An arginine stands at the start of one helix of the target, a sigma factor from an unclassified Nonomuraea (the sequence may represent a single domain). Its side chain offers a binder a positive charge, and its backbone offers hydrogen bonding.

Target sequence: MPDATQVFADHRELLFSIVYNMLGSVADTEDVLQETWLSWSSASRERVDHPRAYLVRIAVNQALAQQSALRRRRETYVRTVTSFASPVEPA

The starting design was a minibinder of 79 residues: PRELSDSELRAFLARMIRAIKEAGEGDVPEVIREIIRRINSYDLSDENDEIFFIVLLAAIEMNRERRRRRRRRRRRRRQ

In silico complex, binder last:
């Protein structure tokens, strides 16, 4: 059975690319990847038929949840709109 | 149909996310149709097919959130 750390490392670039293109922030992307690792490291991996798709599902769901949390804070006029209007920073 | 390599899948997904995020709301259905046409030219494994749909649905949700923000700005301007 492949080592959990190696499996995550093998797919990290894919996860980063997906989440970064969703969120546009390196810091937010790293937070999502950390949460994805925590979920993966605690998972019952014997039940996971497709580890790569499982990791993508966790990361994408976490990225969407992070966007919802920012929306909740936005009712106090957080500067989320300003970051959307700025040019995309280089990867 | 040929198989996608890992790097080809990564590049395809990145382009898909950007295309949907940047699409005007009237263009979204046509952008999605073109994306599906292109992905159907490949022989996807079950896992890659699942990844494709997960990311596609996420990108659509992000476009909907952009539309909600635009709607709020228009309402504020009218009020």
């Amino acid at each position: 059975m492949p080592d959990a750390t190696q499996v995550f490392a093998d797919h990290r670039e894919l996860l980063f690319s997906i989440v970064y293109n969703m969120l546009g922030s390196v810091a937010d992307t790293e937070d999502v990847l950390q949460e994805t690792w925590l979920s993966w490291s605690s998972a019952s991996r014997e039940r996971v038929d497709h580890p790569r798709a499982y990791l993508v599902r966790i990361a994408v769901n976490q990225a969407l949840a992070q966007q919802s949390a920012l929306r909740r804070r936005r009712e106090t006029y957080v500067r989320t709109v300003t970051s959307f209007a700025s040019p995309v920073e280089p990867a | 149909p040929r198989e996608l390599s890992d790097s080809e899948l990564r590049a395809f997904l990145a382009r898909m996310i950007r295309a949907i995020k940047e699409a005007g709301e009237g263009d979204v259905p046509e952008v999605i149709r073109e994306i599906i046409r292109r992905i159907n030219s490949y022989d996807l494994s079950d896992e890659n097919d699942e990844i494709f749909f997960i990311v596609l649905l996420a990108a659509i949700e992000m476009n909907r959130e952009r539309r909600r923000r635009r709607r709020r700005r228009r309402r504020r301007r009218r009020q």

All structures and outcomes described here were computed, and no affinity was measured. In the starting model, the binder's first and third helices covered a surface running from that arginine, Arg52, across the target's nonpolar Ile18, Met22, Val56 and Val60 to Arg71. Each mutant was compared with its parent, the best design up to that point.

## Mutant 1

Asp6→Gln, Glu47→Thr and Ile54→Gln were made together. Asp6 had formed a salt bridge with the target's Arg52, Glu47 had hydrogen-bonded to the backbone of its Arg52 and Ala53, and Ile54 had rested against its Arg57 and Val60. The predicted affinity trailed far behind that of the parent. No reliable binding mode emerged. Removing two carboxylates near an arginine and making a nonpolar contact polar could each have contributed.

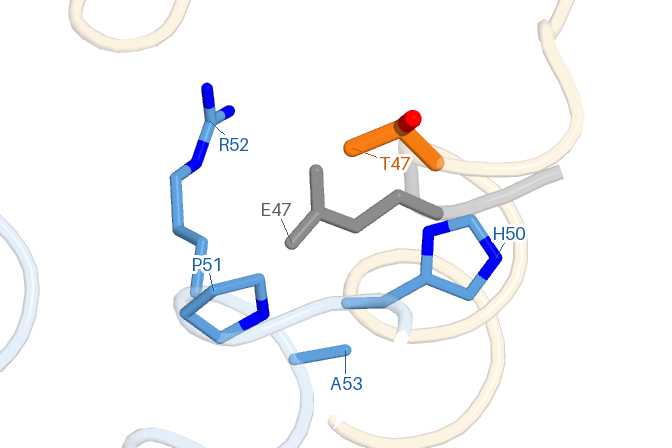
Glu47→Thr, laid onto the parent's pose by target His50 to Ala53, with the old side chain gray, the new orange and target residues blue. These views use one predicted model apiece and draw its polar contacts as dashes; the text counts only contacts that most of the models share.

## Mutant 2

Asn48→Arg, Ile54→Leu and Arg73→Lys all lay in the third helix. Asn48 had hydrogen-bonded to the target's Arg52, Ile54 had met its Arg57 and Val60, and Arg73 had been near its like-charged Arg74. The replacements greatly weakened predicted binding, leaving the binder's position uncertain. An arginine at 48 might repel the target's Arg52, and leucine branches differently from isoleucine.

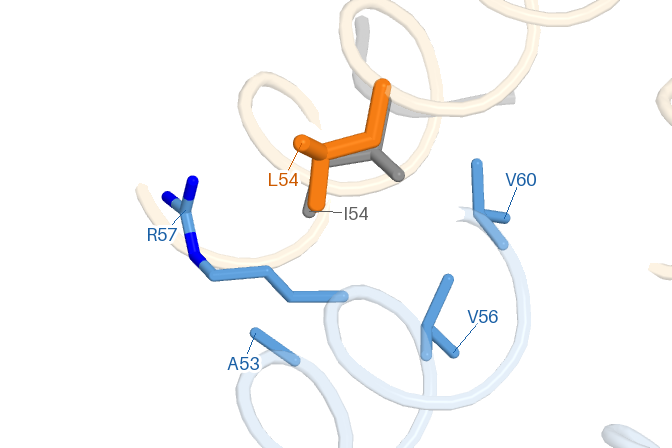
Ile54→Leu with target Ala53, Val56, Arg57 and Val60.

## Mutant 3

The next mutant combined Leu13→Phe, Ala58→Thr and Arg73→Gly, at positions facing the target's Ile18, Met22 and Arg74, respectively. When it was modeled, the complex was strongly destabilized. Phe13 reached the target's Val56 as well as Ile18, Thr58 added its Val60, and Gly73 made no lasting contact. The binder's N-terminal region also gained contacts, but Ile17 left the target's Ile18, and Glu47 and Asn48 lost their hydrogen bonds to its Arg52. The extra bulk may have pushed the helices out of their seat.

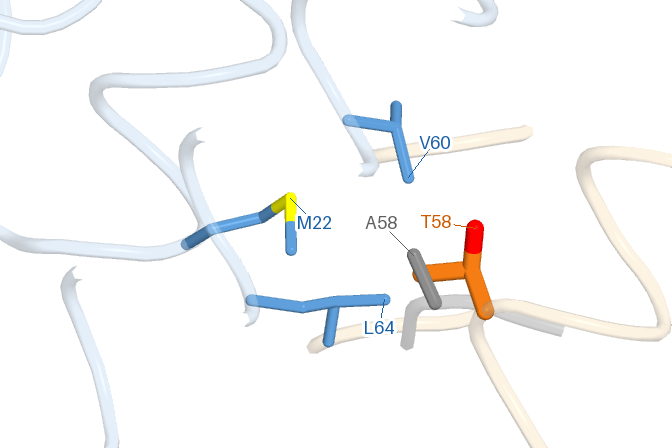
Ala58→Thr with target Met22, Val60 and Leu64.

## Mutant 4

Ile17→Lys was accompanied by Glu61→Arg and Arg68→Lys. Ile17 had nestled among the target's Ile18, Asn21 and Met22, Glu61 had leaned on its Leu64, and Arg68 had lain near its Arg71. Introduced into the binder, these replacements severely compromised predicted affinity. The complex could not be modeled with confidence. A charge in the largely nonpolar surroundings of position 17 was a plausible cause, though it was not tested alone.

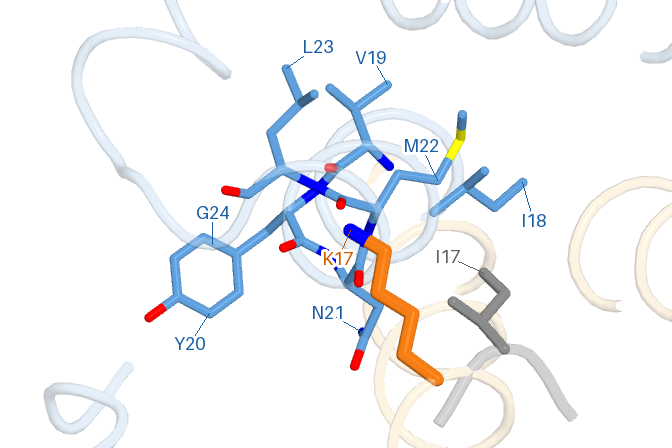
Ile17→Lys, laid onto the parent's pose, with target Ile18 through Gly24.

## Mutant 5

Asp6→Ala removed the salt bridge to the target's Arg52, while Ile35→Arg altered a second-helix residue with no steady target contact. The affinity expected of the pair fell far below the parent's, and no dependable pose was found. The lost ion pair may have mattered, but arginine at 35 could also have disturbed the binder's own fold.

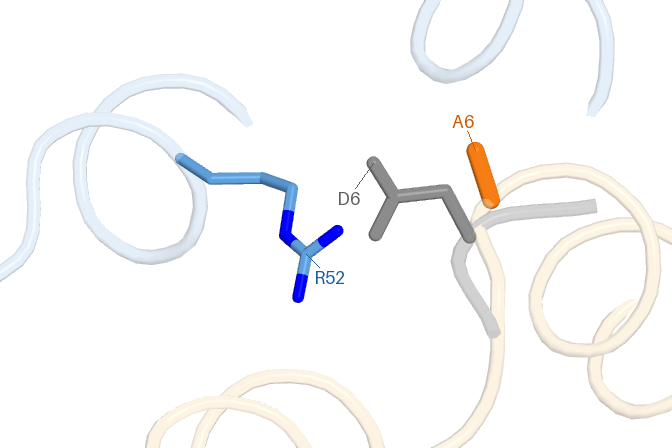
Asp6→Ala with target Arg52.

## Mutant 6

Leu9→Val, Asp46→Ile and Arg69→Tyr were peripheral replacements. Leu9 had grazed the target's Arg52 and Arg69 its Arg74, while Asp46 had no persistent partner. Together they weakened modeled binding. Tyr69 lay against the target's Arg71 and Glu75, whereas Val9 and Ile46 held no contact. Glu47 no longer packed against the target's Ala53, nor Ile54 against its Val60, suggesting that a gain at the rim did not repay losses nearer the center.

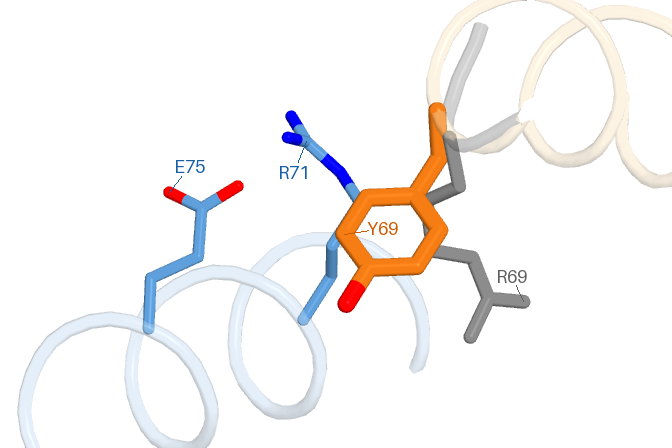
Arg69→Tyr with target Arg71 and Glu75, the parent laid onto the new pose.

## Mutant 7

Ala14→Leu enlarged a residue that had brushed the target's Ser17 and Asn21, and Glu50→Ala shortened one that had touched its Ala53. In the model, the complex was destabilized. Leu14 pressed against Ser17 and Asn21, Ala50 lost contact, and the binder shifted. Its Leu4 and Asp6 found new partners, but the hydrogen bonds from Glu47 and Asn48 to the target's Arg52 region were broken. Leucine may have acted as a wedge.

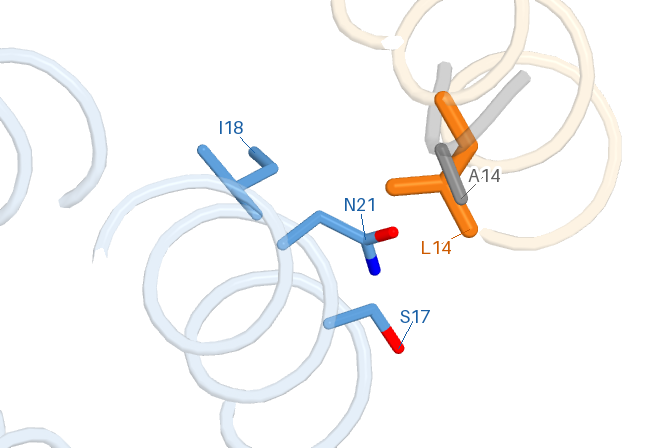
Ala14→Leu with target Ser17, Ile18 and Asn21.

## Mutant 8

Glu61→Asp and Met62→Gln changed neighbors in the third helix, the first touching the target's Leu64 and the second its Met22 and Gln67. The pair gave a computed affinity that was badly compromised. Asp61 scarcely reached Leu64, while Gln62 kept both contacts and added a hydrogen bond to the backbone of Met22. That bond apparently could not offset reduced nonpolar contact, and aspartate is also a poorer helix former than glutamate.

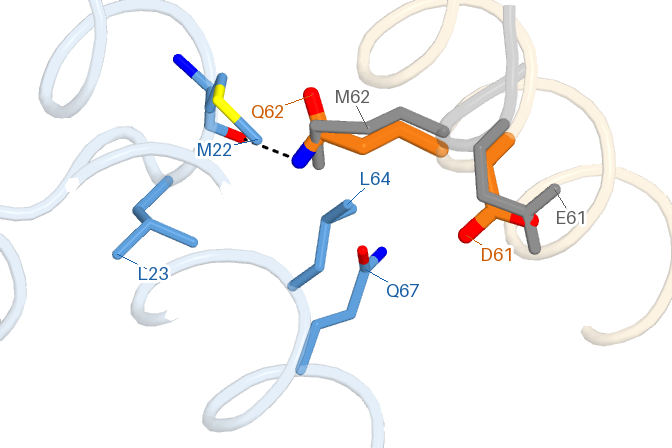
Met62→Gln and Glu61→Asp with target Met22, Leu23, Leu64 and Gln67.

## Mutant 9

Asp6→Ala returned, now with Ile54→Val and Met62→His. The original residues had engaged the target's Arg52, its Arg57 and Val60, and its Met22 and Gln67, respectively. Predicted affinity trailed the parent's by a wide margin, with no trustworthy placement of the binder. Asp6→Ala had already accompanied a similar result, so the smaller valine and more polar histidine could not be judged separately.

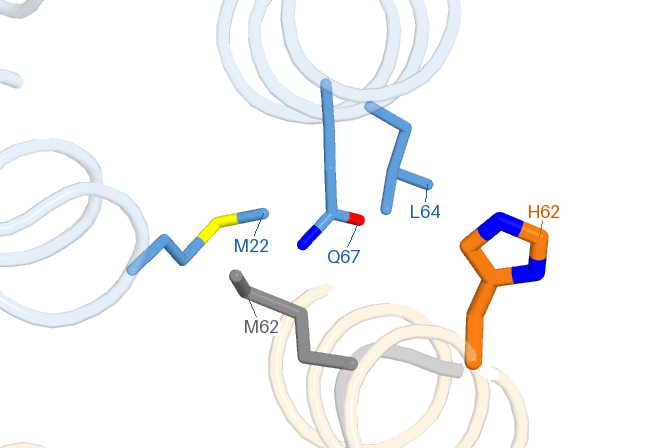
Met62→His, laid onto the parent's pose, with target Met22, Leu64 and Gln67.

## Mutant 10

This mutant carried Ile17→Ala, Lys21→Leu and Ile51→Val. Ile17 had covered the target's Ile18, Asn21 and Met22, Lys21 had hydrogen-bonded to the backbone of its Asn21, and Ile51 had lain against its Arg52, Ala53 and Val56. The replacements sharply weakened predicted binding, and the pose became indeterminate. Trimming both isoleucines probably left gaps, and a leucine side chain cannot donate a hydrogen bond.

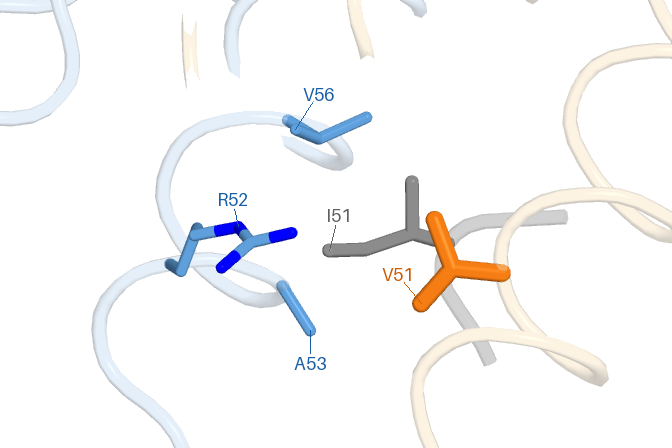
Ile51→Val, laid onto the parent's pose, with target Arg52, Ala53 and Val56.

## Mutant 11

Glu47→Tyr and Ile51→Ser replaced residues that had met the target's Arg52 and Ala53, and Arg73→Pro replaced one near its Arg74. When the three were modeled, the complex was greatly destabilized and had no well-defined arrangement. Backbone amides at the start of a helix welcome a carboxylate, a role that tyrosine would fill poorly. Serine also offered little nonpolar surface, and proline may have interrupted the binder's helix.

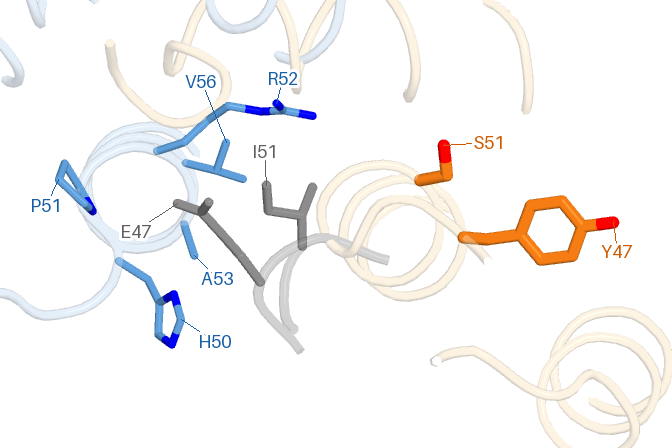
Glu47→Tyr and Ile51→Ser, laid onto the parent's pose, with target His50 to Ala53 and Val56.

## Mutant 12

Glu22→Asn changed a first-helix residue without a steady partner. Glu65→Ala removed a side chain that had touched the target's Gln67 and formed a salt bridge with its Arg71. Introduced together, they improved predicted affinity, and this mutant became the parent. Neither new residue held a target contact, so the contacts did not explain the gain. The salt bridge was evidently dispensable here, perhaps because exposed ion pairs compete with water.

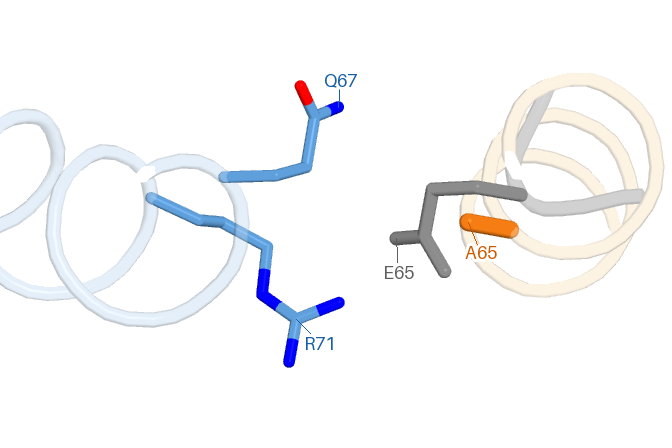
Glu65→Ala with target Gln67 and Arg71.

## Mutant 13

Ser5→Thr, Met62→Leu and Arg69→Glu were added to the new parent. There, loop residue Ser5 had no stable contact, Met62 touched the target's Met22, Leu64 and Gln67, and Arg69 lay against its Arg71. The predicted affinity exceeded the parent's, and all three replacements were carried forward. Thr5 remained free of the target, Leu62 retained only Met22, and Glu69 just grazed Arg71. Leucine preserved nonpolar character where glutamine and histidine had not, and glutamate may have relieved repulsion between arginines, but neither effect was isolated.

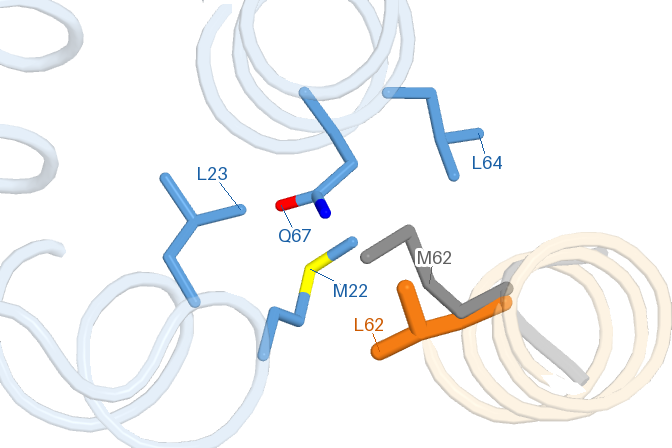
Met62→Leu with target Met22, Leu23, Leu64 and Gln67.

## Mutant 14

Ile17→Thr altered the residue seated among the target's Ile18, Asn21 and Met22, and Arg72→Lys one with no regular contact. The pair markedly weakened computed binding, and no credible pose remained. Since the second replacement conserved charge, the smaller, more polar threonine was the likelier cause.

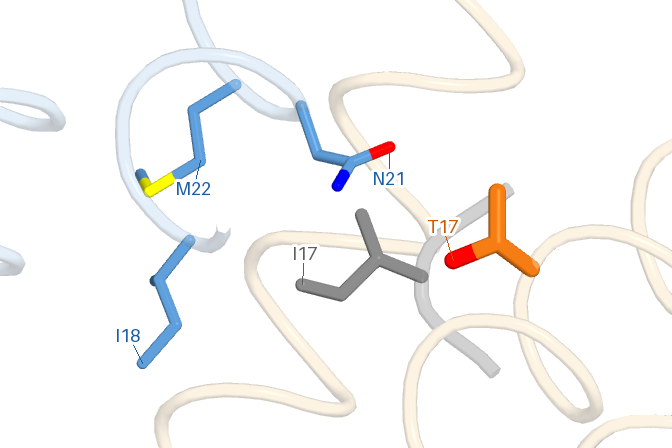
Ile17→Thr with target Ile18, Asn21 and Met22.

## Mutant 15

Lys21→Gln, Glu47→Asn and Ala58→Tyr came next. Lys21 had bonded to the backbone of the target's Asn21, and Ala58 now adjoined its Val60. In this parent, Glu47 made a salt bridge with the target's Arg52 besides its backbone hydrogen bonds. The modeled complex was severely destabilized, and its geometry was unresolved. Asparagine lacks the charge and reach of glutamate, and tyrosine may have been too large for the space at 58.

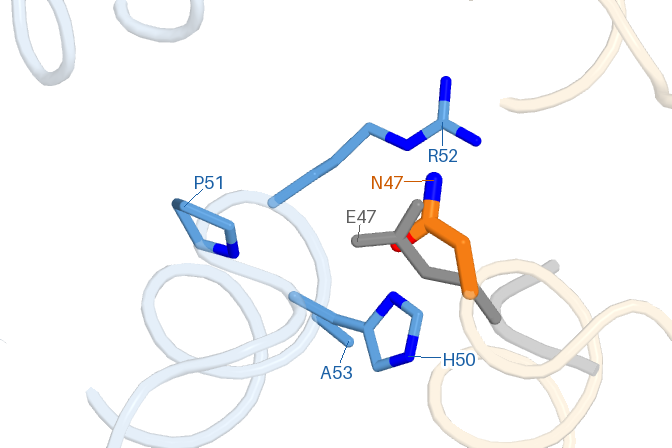
Glu47→Asn with target His50, Pro51, Arg52 and Ala53.

## Mutant 16

Asp6→Trp and Asn48→Glu replaced polar partners of the target's Arg52, and Ile17→Leu changed the residue against its Ile18, Asn21 and Met22. The resulting affinity was predicted to be heavily compromised. Trp6 lay against the target's Leu14 and Arg52 without a salt bridge, and Glu48 made no steady contact despite its complementary charge. Leu17 kept the same neighbors, but Ala58 lost the target's Val60. The loss of polar bonds to Arg52 offered the simplest explanation.

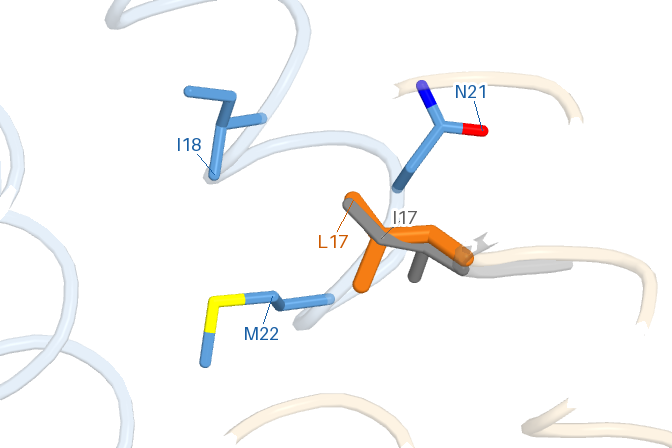
Ile17→Leu with target Ile18, Asn21 and Met22.

## What the predictions favor

The best design was mutant 13, which had a confidently modeled interface and differed from the start by Ser5→Thr, Glu22→Asn, Met62→Leu, Glu65→Ala and Arg69→Glu.

Final sequence: PRELTDSELRAFLARMIRAIKNAGEGDVPEVIREIIRRINSYDLSDENDEIFFIVLLAAIELNRARRRERRRRRRRRRQ

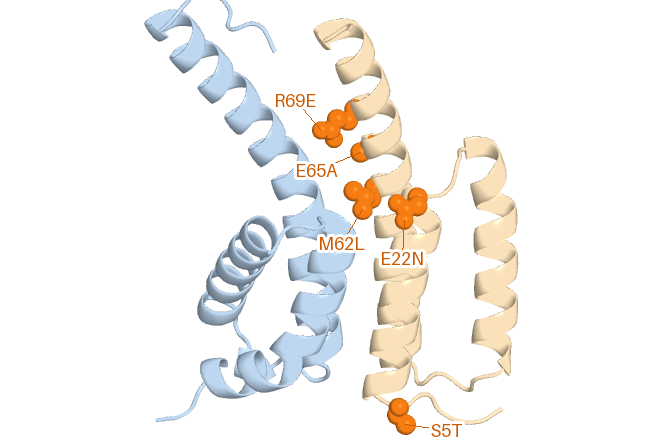
The final complex, with the target pale blue, the binder pale orange and side chains that differ from the start as orange spheres.

The predictions favored a binder that surrounded the target's Arg52 with polar partners: Asp6 for a salt bridge, Asn48 for a hydrogen bond, and Glu47 for both the charge and the nearby backbone. Beside this cluster they favored aliphatic side chains, with Leu13, Ile17 and Val55 on the target's Ile18, Ile51 on its Val56, Ile54 and the small Ala58 on its Val60, and Leu62 on its Met22. At the edges of the final model, Arg10 paired with the target's Glu13, Arg18 and Lys21 hydrogen-bonded to its Asn21, and Glu61 rested on its Leu64.

Because replacements always came in groups, the preference at any single position remained an inference. The predictions argued against removing the partners of the target's Arg52, shrinking or adding polarity to the interface isoleucines, and adding bulk at binder positions 13, 14 or 58. They left room for change near the target's Arg71, where a salt bridge could be given up, provided that the polar cluster and nonpolar center stayed intact.